The target is a MerR family transcriptional regulator from Pseudomonadota, and the sequence shown may be just one domain of it. Its binding site is largely helical, with nonpolar side chains set among acidic and other polar ones.

Target sequence: MLSIQDVIDYCDLERGEIEAIAEHEHIPVTVAAEMSEVLLCTPDGVCRLHTMIIENMQHALDAGHFEHVKDLAETYEHLQRTHPMPSQYQPGA

Starting design, a minibinder of 69 residues: MSEEEKRRVAEEIRKEADRILEKHGVKSPRIRAIIYAVVLAGLFFYAAGRLTPITLRNLYIILEQLAKQ

Binder helix 2 lies against target residues including Ile54, Met57, Ala73 and Tyr76, while helix 3 meets the region around the target's Phe66. Every structure and every effect on binding described here is predicted by computation, not measured. Each candidate is made from, and compared with, the current lead, which at first is the starting design.

## Candidate 1

Problem: Binder Ala41, in helix 2, rests against the target's Met57 and makes a backbone hydrogen bond to Gln58. What follows from mutating alanine 41 to leucine?

Solution: The modelled interface deteriorates sharply, and the binder has no reliable placement. There is probably too little room here for leucine.

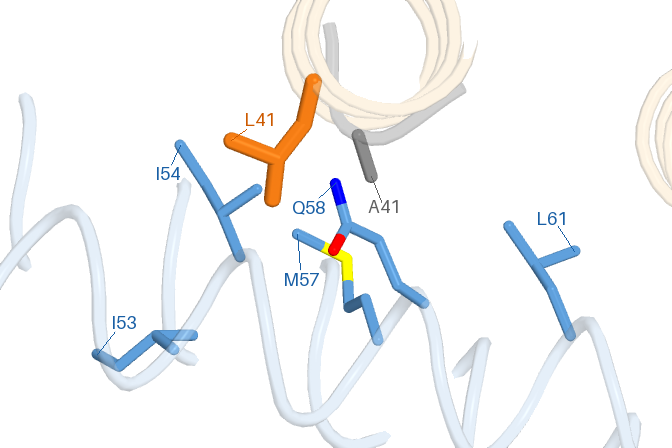
Alanine 41 (gray) to leucine (orange), overlaid on the earlier pose, with target residues including Met57 and Gln58 in blue. In every panel, a dashed line is a polar contact in that particular model; the discussion ignores those that don't recur across predictions.

## Candidate 2

Problem: In binder helix 3, Thr55 hydrogen-bonds to the target's Asp62, and Ile62 touches its Phe66 and Val69. Arg14, in helix 1, has no stable contact. How do arginine 14 to tryptophan, threonine 55 to arginine and isoleucine 62 to leucine fare together?

Solution: The modelled interface deteriorates, leaving the pose uncertain. Losing threonine's hydrogen bond may contribute, but the three effects cannot be separated.

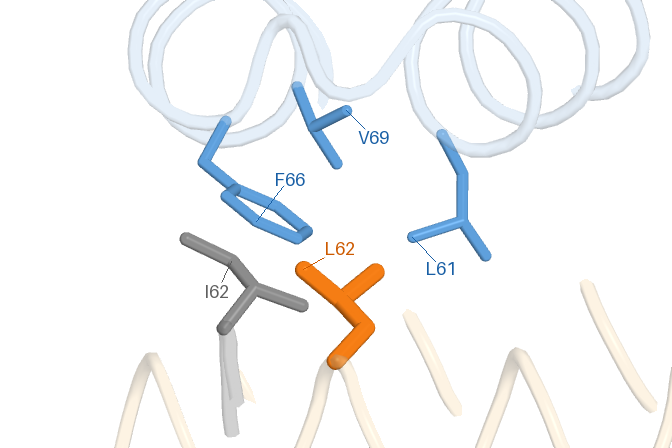
Isoleucine 62 to leucine, beside target Leu61, Phe66 and Val69.

## Candidate 3

Problem: The binder's terminal residue, Gln69, only grazes the target's Lys70. What does glutamine 69 to methionine do?

Solution: The modelled interface is essentially unchanged. Methionine settles against Lys70, apparently to little benefit, and is not kept.

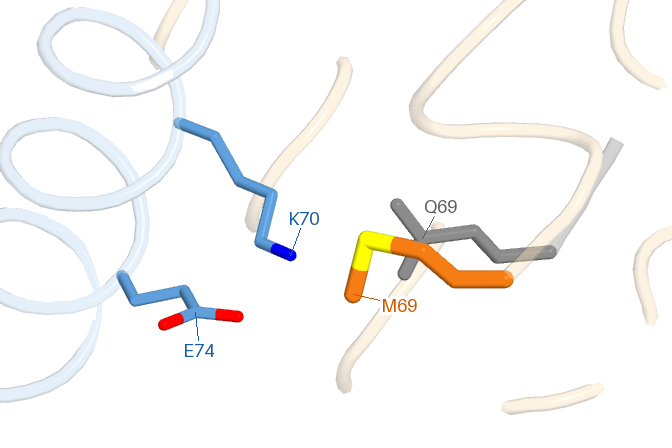
Glutamine 69 to methionine, with target Lys70 and Glu74.

## Candidate 4

Problem: In binder helix 2, Ile34 contacts the target's Ala73, Glu74 and Glu77, and Phe44 contacts its Ile54. Leu59, in helix 3, brushes target Leu61. What comes of isoleucine 34 to lysine, phenylalanine 44 to asparagine and leucine 59 to serine?

Solution: The modelled interface deteriorates severely, with no dependable pose. Three nonpolar side chains become polar at once, which plausibly strips away hydrophobic packing.

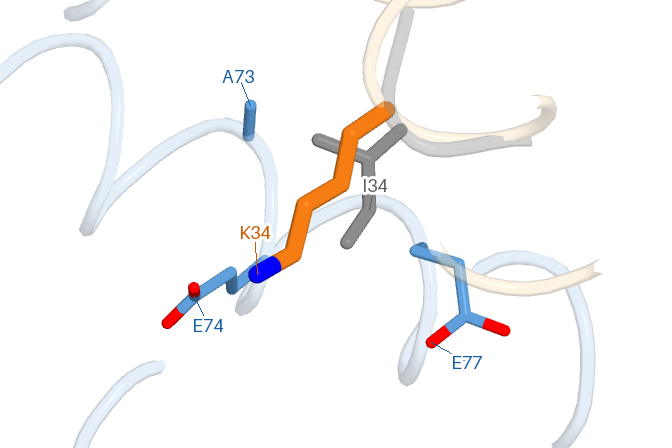
Isoleucine 34 to lysine, overlaid on the earlier pose near target Ala73, Glu74 and Glu77.

## Candidate 5

Problem: Binder Gln69 still lies at the edge of the target's Lys70. What about glutamine 69 to tyrosine?

Solution: With tyrosine, the modelled interface deteriorates greatly and the placement becomes uncertain. Flexible methionine is tolerated here, and the contacts do not explain why a ring costs so much.

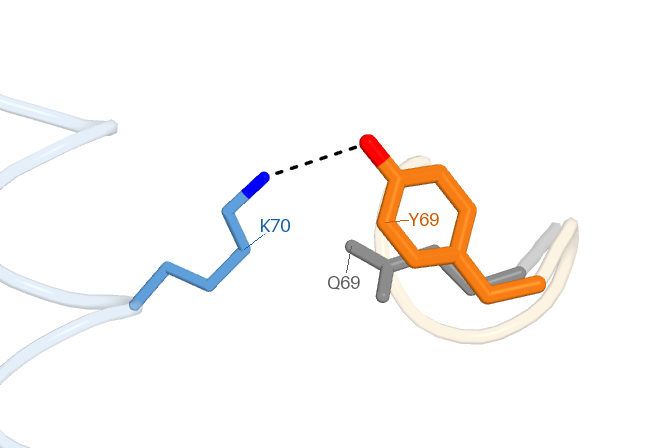
Glutamine 69 to tyrosine, beside target Lys70.

## Candidate 6

Problem: Binder Ile34 sits against the target's Ala73, Glu74 and Glu77. What is the effect of isoleucine 34 to phenylalanine alone?

Solution: The modelled interface deteriorates, and no clear pose emerges. The side chain remains nonpolar, so the ring's size or shape is the likely difficulty.

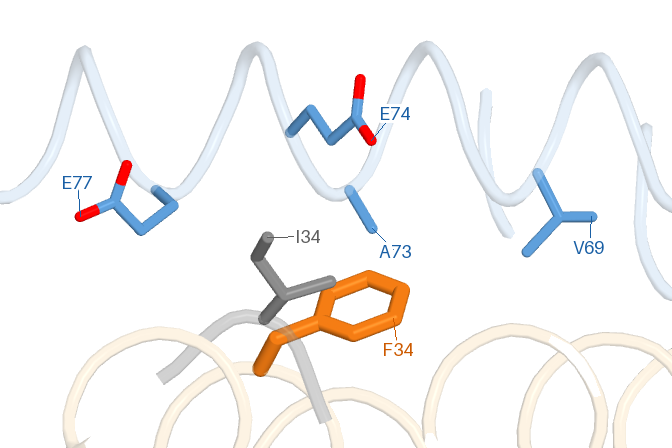
Isoleucine 34 to phenylalanine, overlaid on the earlier pose with target Ala73, Glu74 and Glu77.

## Candidate 7

Problem: In binder helix 2, Arg30 skims the target's Glu74 and Glu77, and Leu40 meets its Ile54 and Tyr76. Binder Ile62 touches target Phe66 and Val69. What happens with arginine 30 to asparagine, leucine 40 to tyrosine and isoleucine 62 to tyrosine?

Solution: The modelled interface deteriorates markedly, and the binder cannot be placed with confidence. Two added rings may crowd the contact surface, though neither is tested alone.

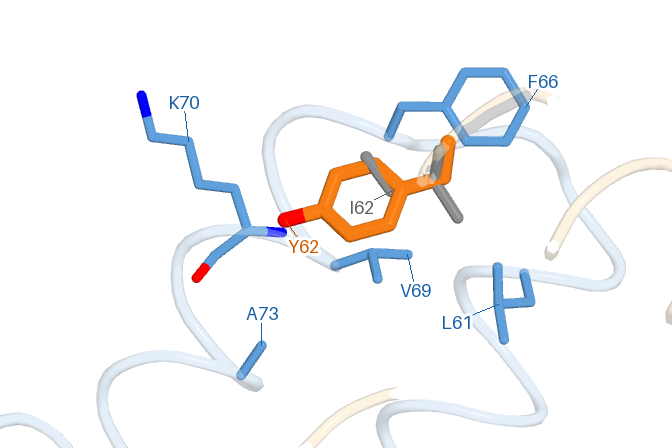
Isoleucine 62 to tyrosine, near target Phe66, Val69 and Lys70.

## Candidate 8

Problem: Binder Ala33, in helix 2, hardly reaches the target's Glu77. How does alanine 33 to glycine fare?

Solution: The modelled interface holds about level. Glycine keeps the same faint contact, suggesting that the methyl group adds little in this design. Alanine stays.

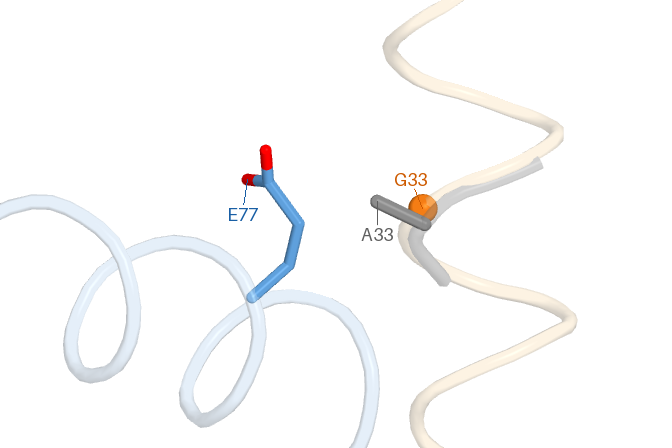
Alanine 33 to glycine, beside target Glu77.

## Candidate 9

Problem: Binder Asn58, in helix 3, hydrogen-bonds to the backbone of the target's Leu61 and leans on its Phe66. What does asparagine 58 to tyrosine do?

Solution: The modelled interface deteriorates steeply, with no trustworthy pose. A compact amide can bond to a nearby backbone in a geometry that the much longer tyrosine probably cannot match.

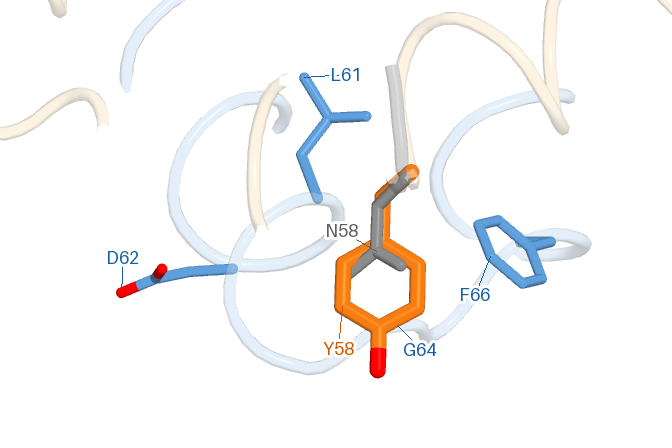
Asparagine 58 to tyrosine, overlaid on the earlier pose near target Leu61 and Phe66.

## Candidate 10

Problem: Binder Leu43, in helix 2, makes no consistent contact with the target. What follows from leucine 43 to tyrosine?

Solution: Here the modelled interface deteriorates and the pose is in doubt. The contacts offer no explanation.

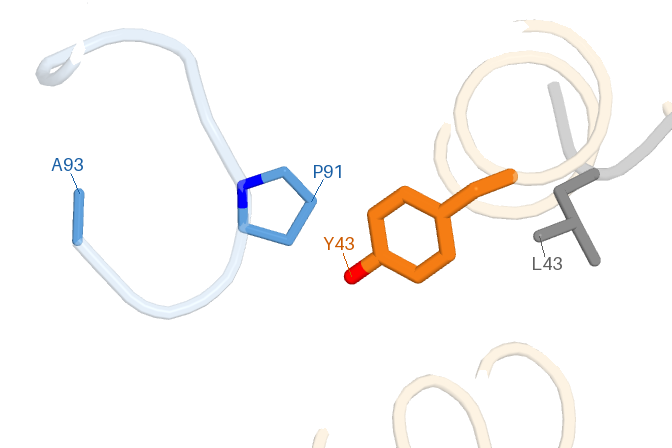
Leucine 43 to tyrosine, with target Pro91 and Ala93.

## Candidate 11

Problem: Binder Ala41 adjoins the target's Met57 and Gln58. What comes of alanine 41 to isoleucine?

Solution: As with leucine, the modelled interface deteriorates heavily and no firm placement is found. Two differently branched side chains give the same result, which points to size as the obstacle.

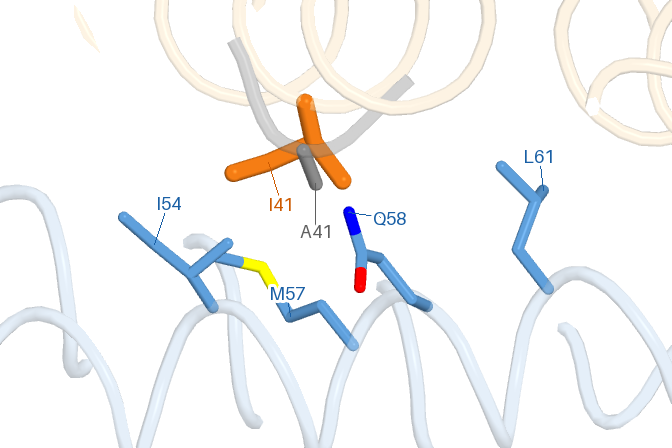
Alanine 41 to isoleucine, among target Ile54, Met57, Gln58 and Leu61.

## Candidate 12

Problem: Binder Leu40 makes nonpolar contact with the target's Ile54 and Tyr76. What is the effect of leucine 40 to aspartate?

Solution: The modelled interface improves greatly. Asp40 hydrogen-bonds to the target's Gln80. Binder Ala37 gains contact with target Glu77, and binder Val38 with target Met57 and Ala73, while binder Leu66 loses target Lys70. The short carboxylate can accept a hydrogen bond from glutamine's amide and may let helix 2 seat more closely. This candidate becomes the current lead.

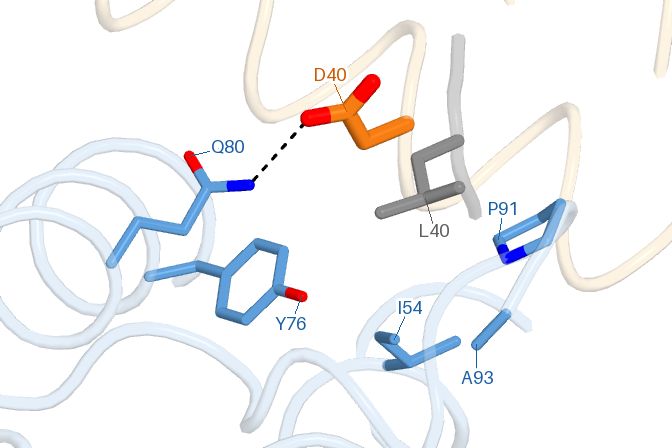
Leucine 40 to aspartate, with target Ile54, Tyr76 and Gln80.

## Candidate 13

Problem: Binder Asp18, in helix 1, has no lasting target contact. Binder Ile34 meets the target's Ala73, Glu74 and Glu77, and binder Ile62 its Phe66 and Val69. How do aspartate 18 to glutamate, isoleucine 34 to leucine and isoleucine 62 to alanine fare?

Solution: The modelled interface improves, and all three mutations are carried forward. Glu18 remains unengaged, Leu34 keeps the same partners, and Ala62 retains only Phe66. Binder Arg30 gains a salt bridge with target Glu74, and binder Ala41 reaches target Tyr76. The helices may fit more snugly, but no single mutation can take the credit.

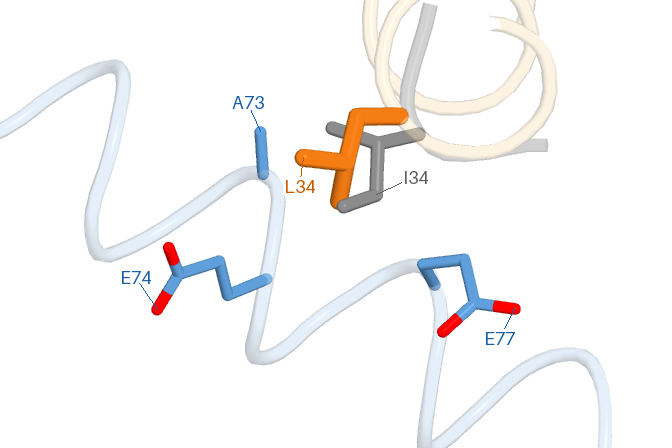
Isoleucine 34 to leucine, against target Ala73, Glu74 and Glu77.

## Candidate 14

Problem: In the current lead, Phe45 of binder helix 2 lies on the target's Ile54, Gln58 and Leu61. What does phenylalanine 45 to isoleucine do?

Solution: With this mutation the modelled interface improves. Ile45 keeps the contacts with Ile54 and Gln58. Binder Arg50 now hydrogen-bonds to target Gln58, and binder Thr55 touches target Leu61, so the smaller side chain may let its neighbours approach. Ile45 joins the current lead.

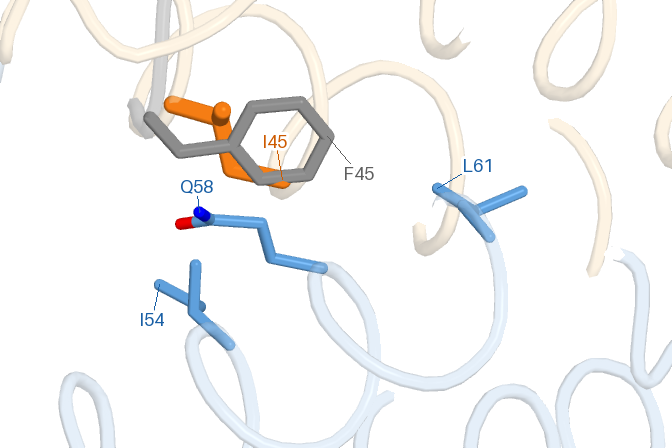
Phenylalanine 45 to isoleucine, with target Ile54, Gln58 and Leu61.

## Candidate 15

Problem: Binder Ile45 rests on the target's Ile54 and Gln58. What about isoleucine 45 to glutamine?

Solution: The modelled interface deteriorates, so isoleucine stays. Gln45 keeps both partners and adds a hydrogen bond to the backbone of Ile54. Other contacts appear too, although binder Arg50 loses its packing against target Gln58. Partly burying a polar amide may cost more than the new contacts return.

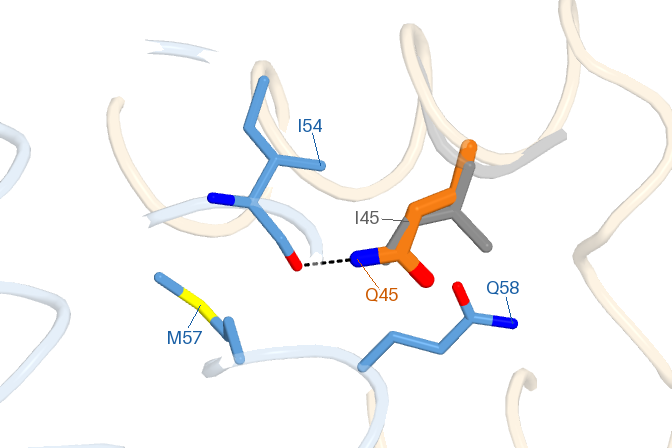
Isoleucine 45 to glutamine, near target Ile54, Met57 and Gln58.

## Candidate 16

Problem: Binder Asp40 hydrogen-bonds to the target's Gln80. What follows from aspartate 40 to tryptophan?

Solution: The modelled interface deteriorates drastically, and aspartate is retained. Trp40 finds no stable partner and the binder shifts, its Leu34 trading target Glu74 and Glu77 for Glu67 and Lys70 while its Arg30 pairs with Glu67. The bulky ring probably cannot fit where aspartate does.

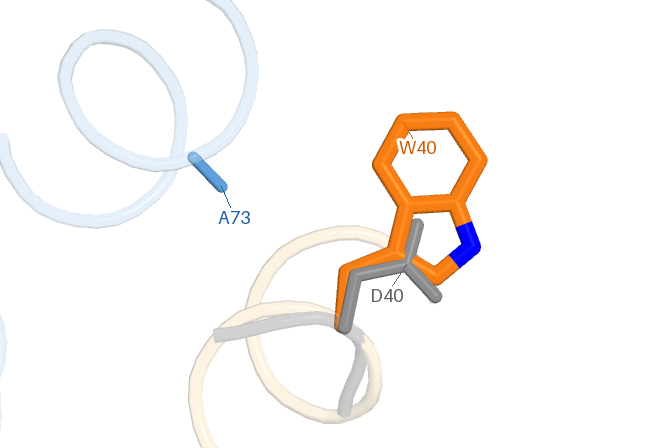
Aspartate 40 to tryptophan near target Ala73, with the old binder overlaid on the new pose.

## Candidate 17

Problem: Arg50, in a binder loop, forms a salt bridge with the target's Glu55 and a hydrogen bond with its Gln58. Arg7, in helix 1, grazes target Ala93, and Ala47, in helix 2, has no regular contact. What comes of arginine 7 to tyrosine, alanine 47 to tyrosine and arginine 50 to glutamine?

Solution: The modelled interface stays much the same, and the mutations are not kept. Tyr7 has no steady partner, Tyr47 lies against target Pro91, and Gln50 only brushes Gln58. The new packing may offset the lost polar contacts.

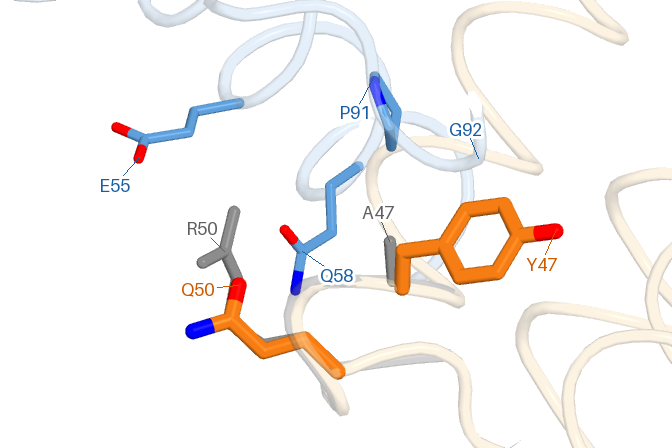
Arginine 50 to glutamine and alanine 47 to tyrosine, with target Glu55, Gln58 and Pro91.

## What the target wants

The best design overall is candidate 14, whose interface is confidently predicted and far better than the modelled starting one. It differs from the start by Glu18, Leu34, Asp40, Ile45 and Ala62.

Final sequence: MSEEEKRRVAEEIRKEAERILEKHGVKSPRIRALIYAVVDAGLFIYAAGRLTPITLRNLYIALEQLAKQ

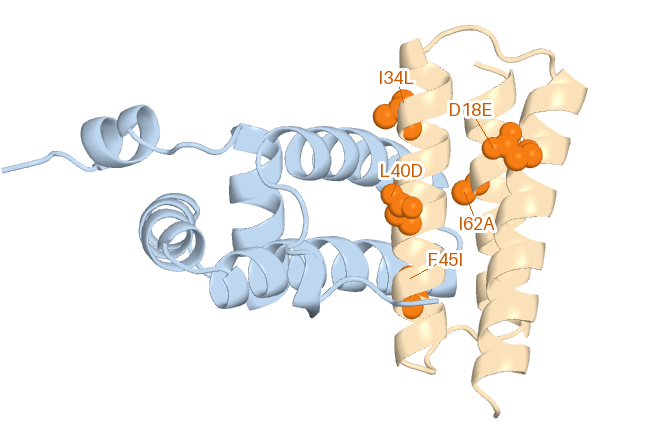
The final complex, with the target pale blue, the binder pale orange and side chains that differ from the start as orange spheres.

Binder helix 2 carries much of the interface. The predictions favor a small alanine at 41, against target Ile54, Met57 and Tyr76, and aspartate at 40, bonding to target Gln80. At 45 they prefer isoleucine to both phenylalanine and glutamine, and at 34 an aliphatic side chain to a ring. Binder Val38 and Phe44 add nonpolar packing.

In helix 3, the predictions favor keeping Asn58, which bonds to the backbone of target Leu61 and joins binder Ile61, Ala62 and Gln65 around target Phe66. Binder Arg30, Arg50 and Thr55 pair with the target's acidic Glu74, Glu55 and Asp62 respectively, though none of the three is tested alone.

The predictions disfavor larger side chains at binder position 41, tryptophan at 40, phenylalanine at 34, tyrosine at 43, 58 or 69, and turning several nonpolar contact residues polar at once.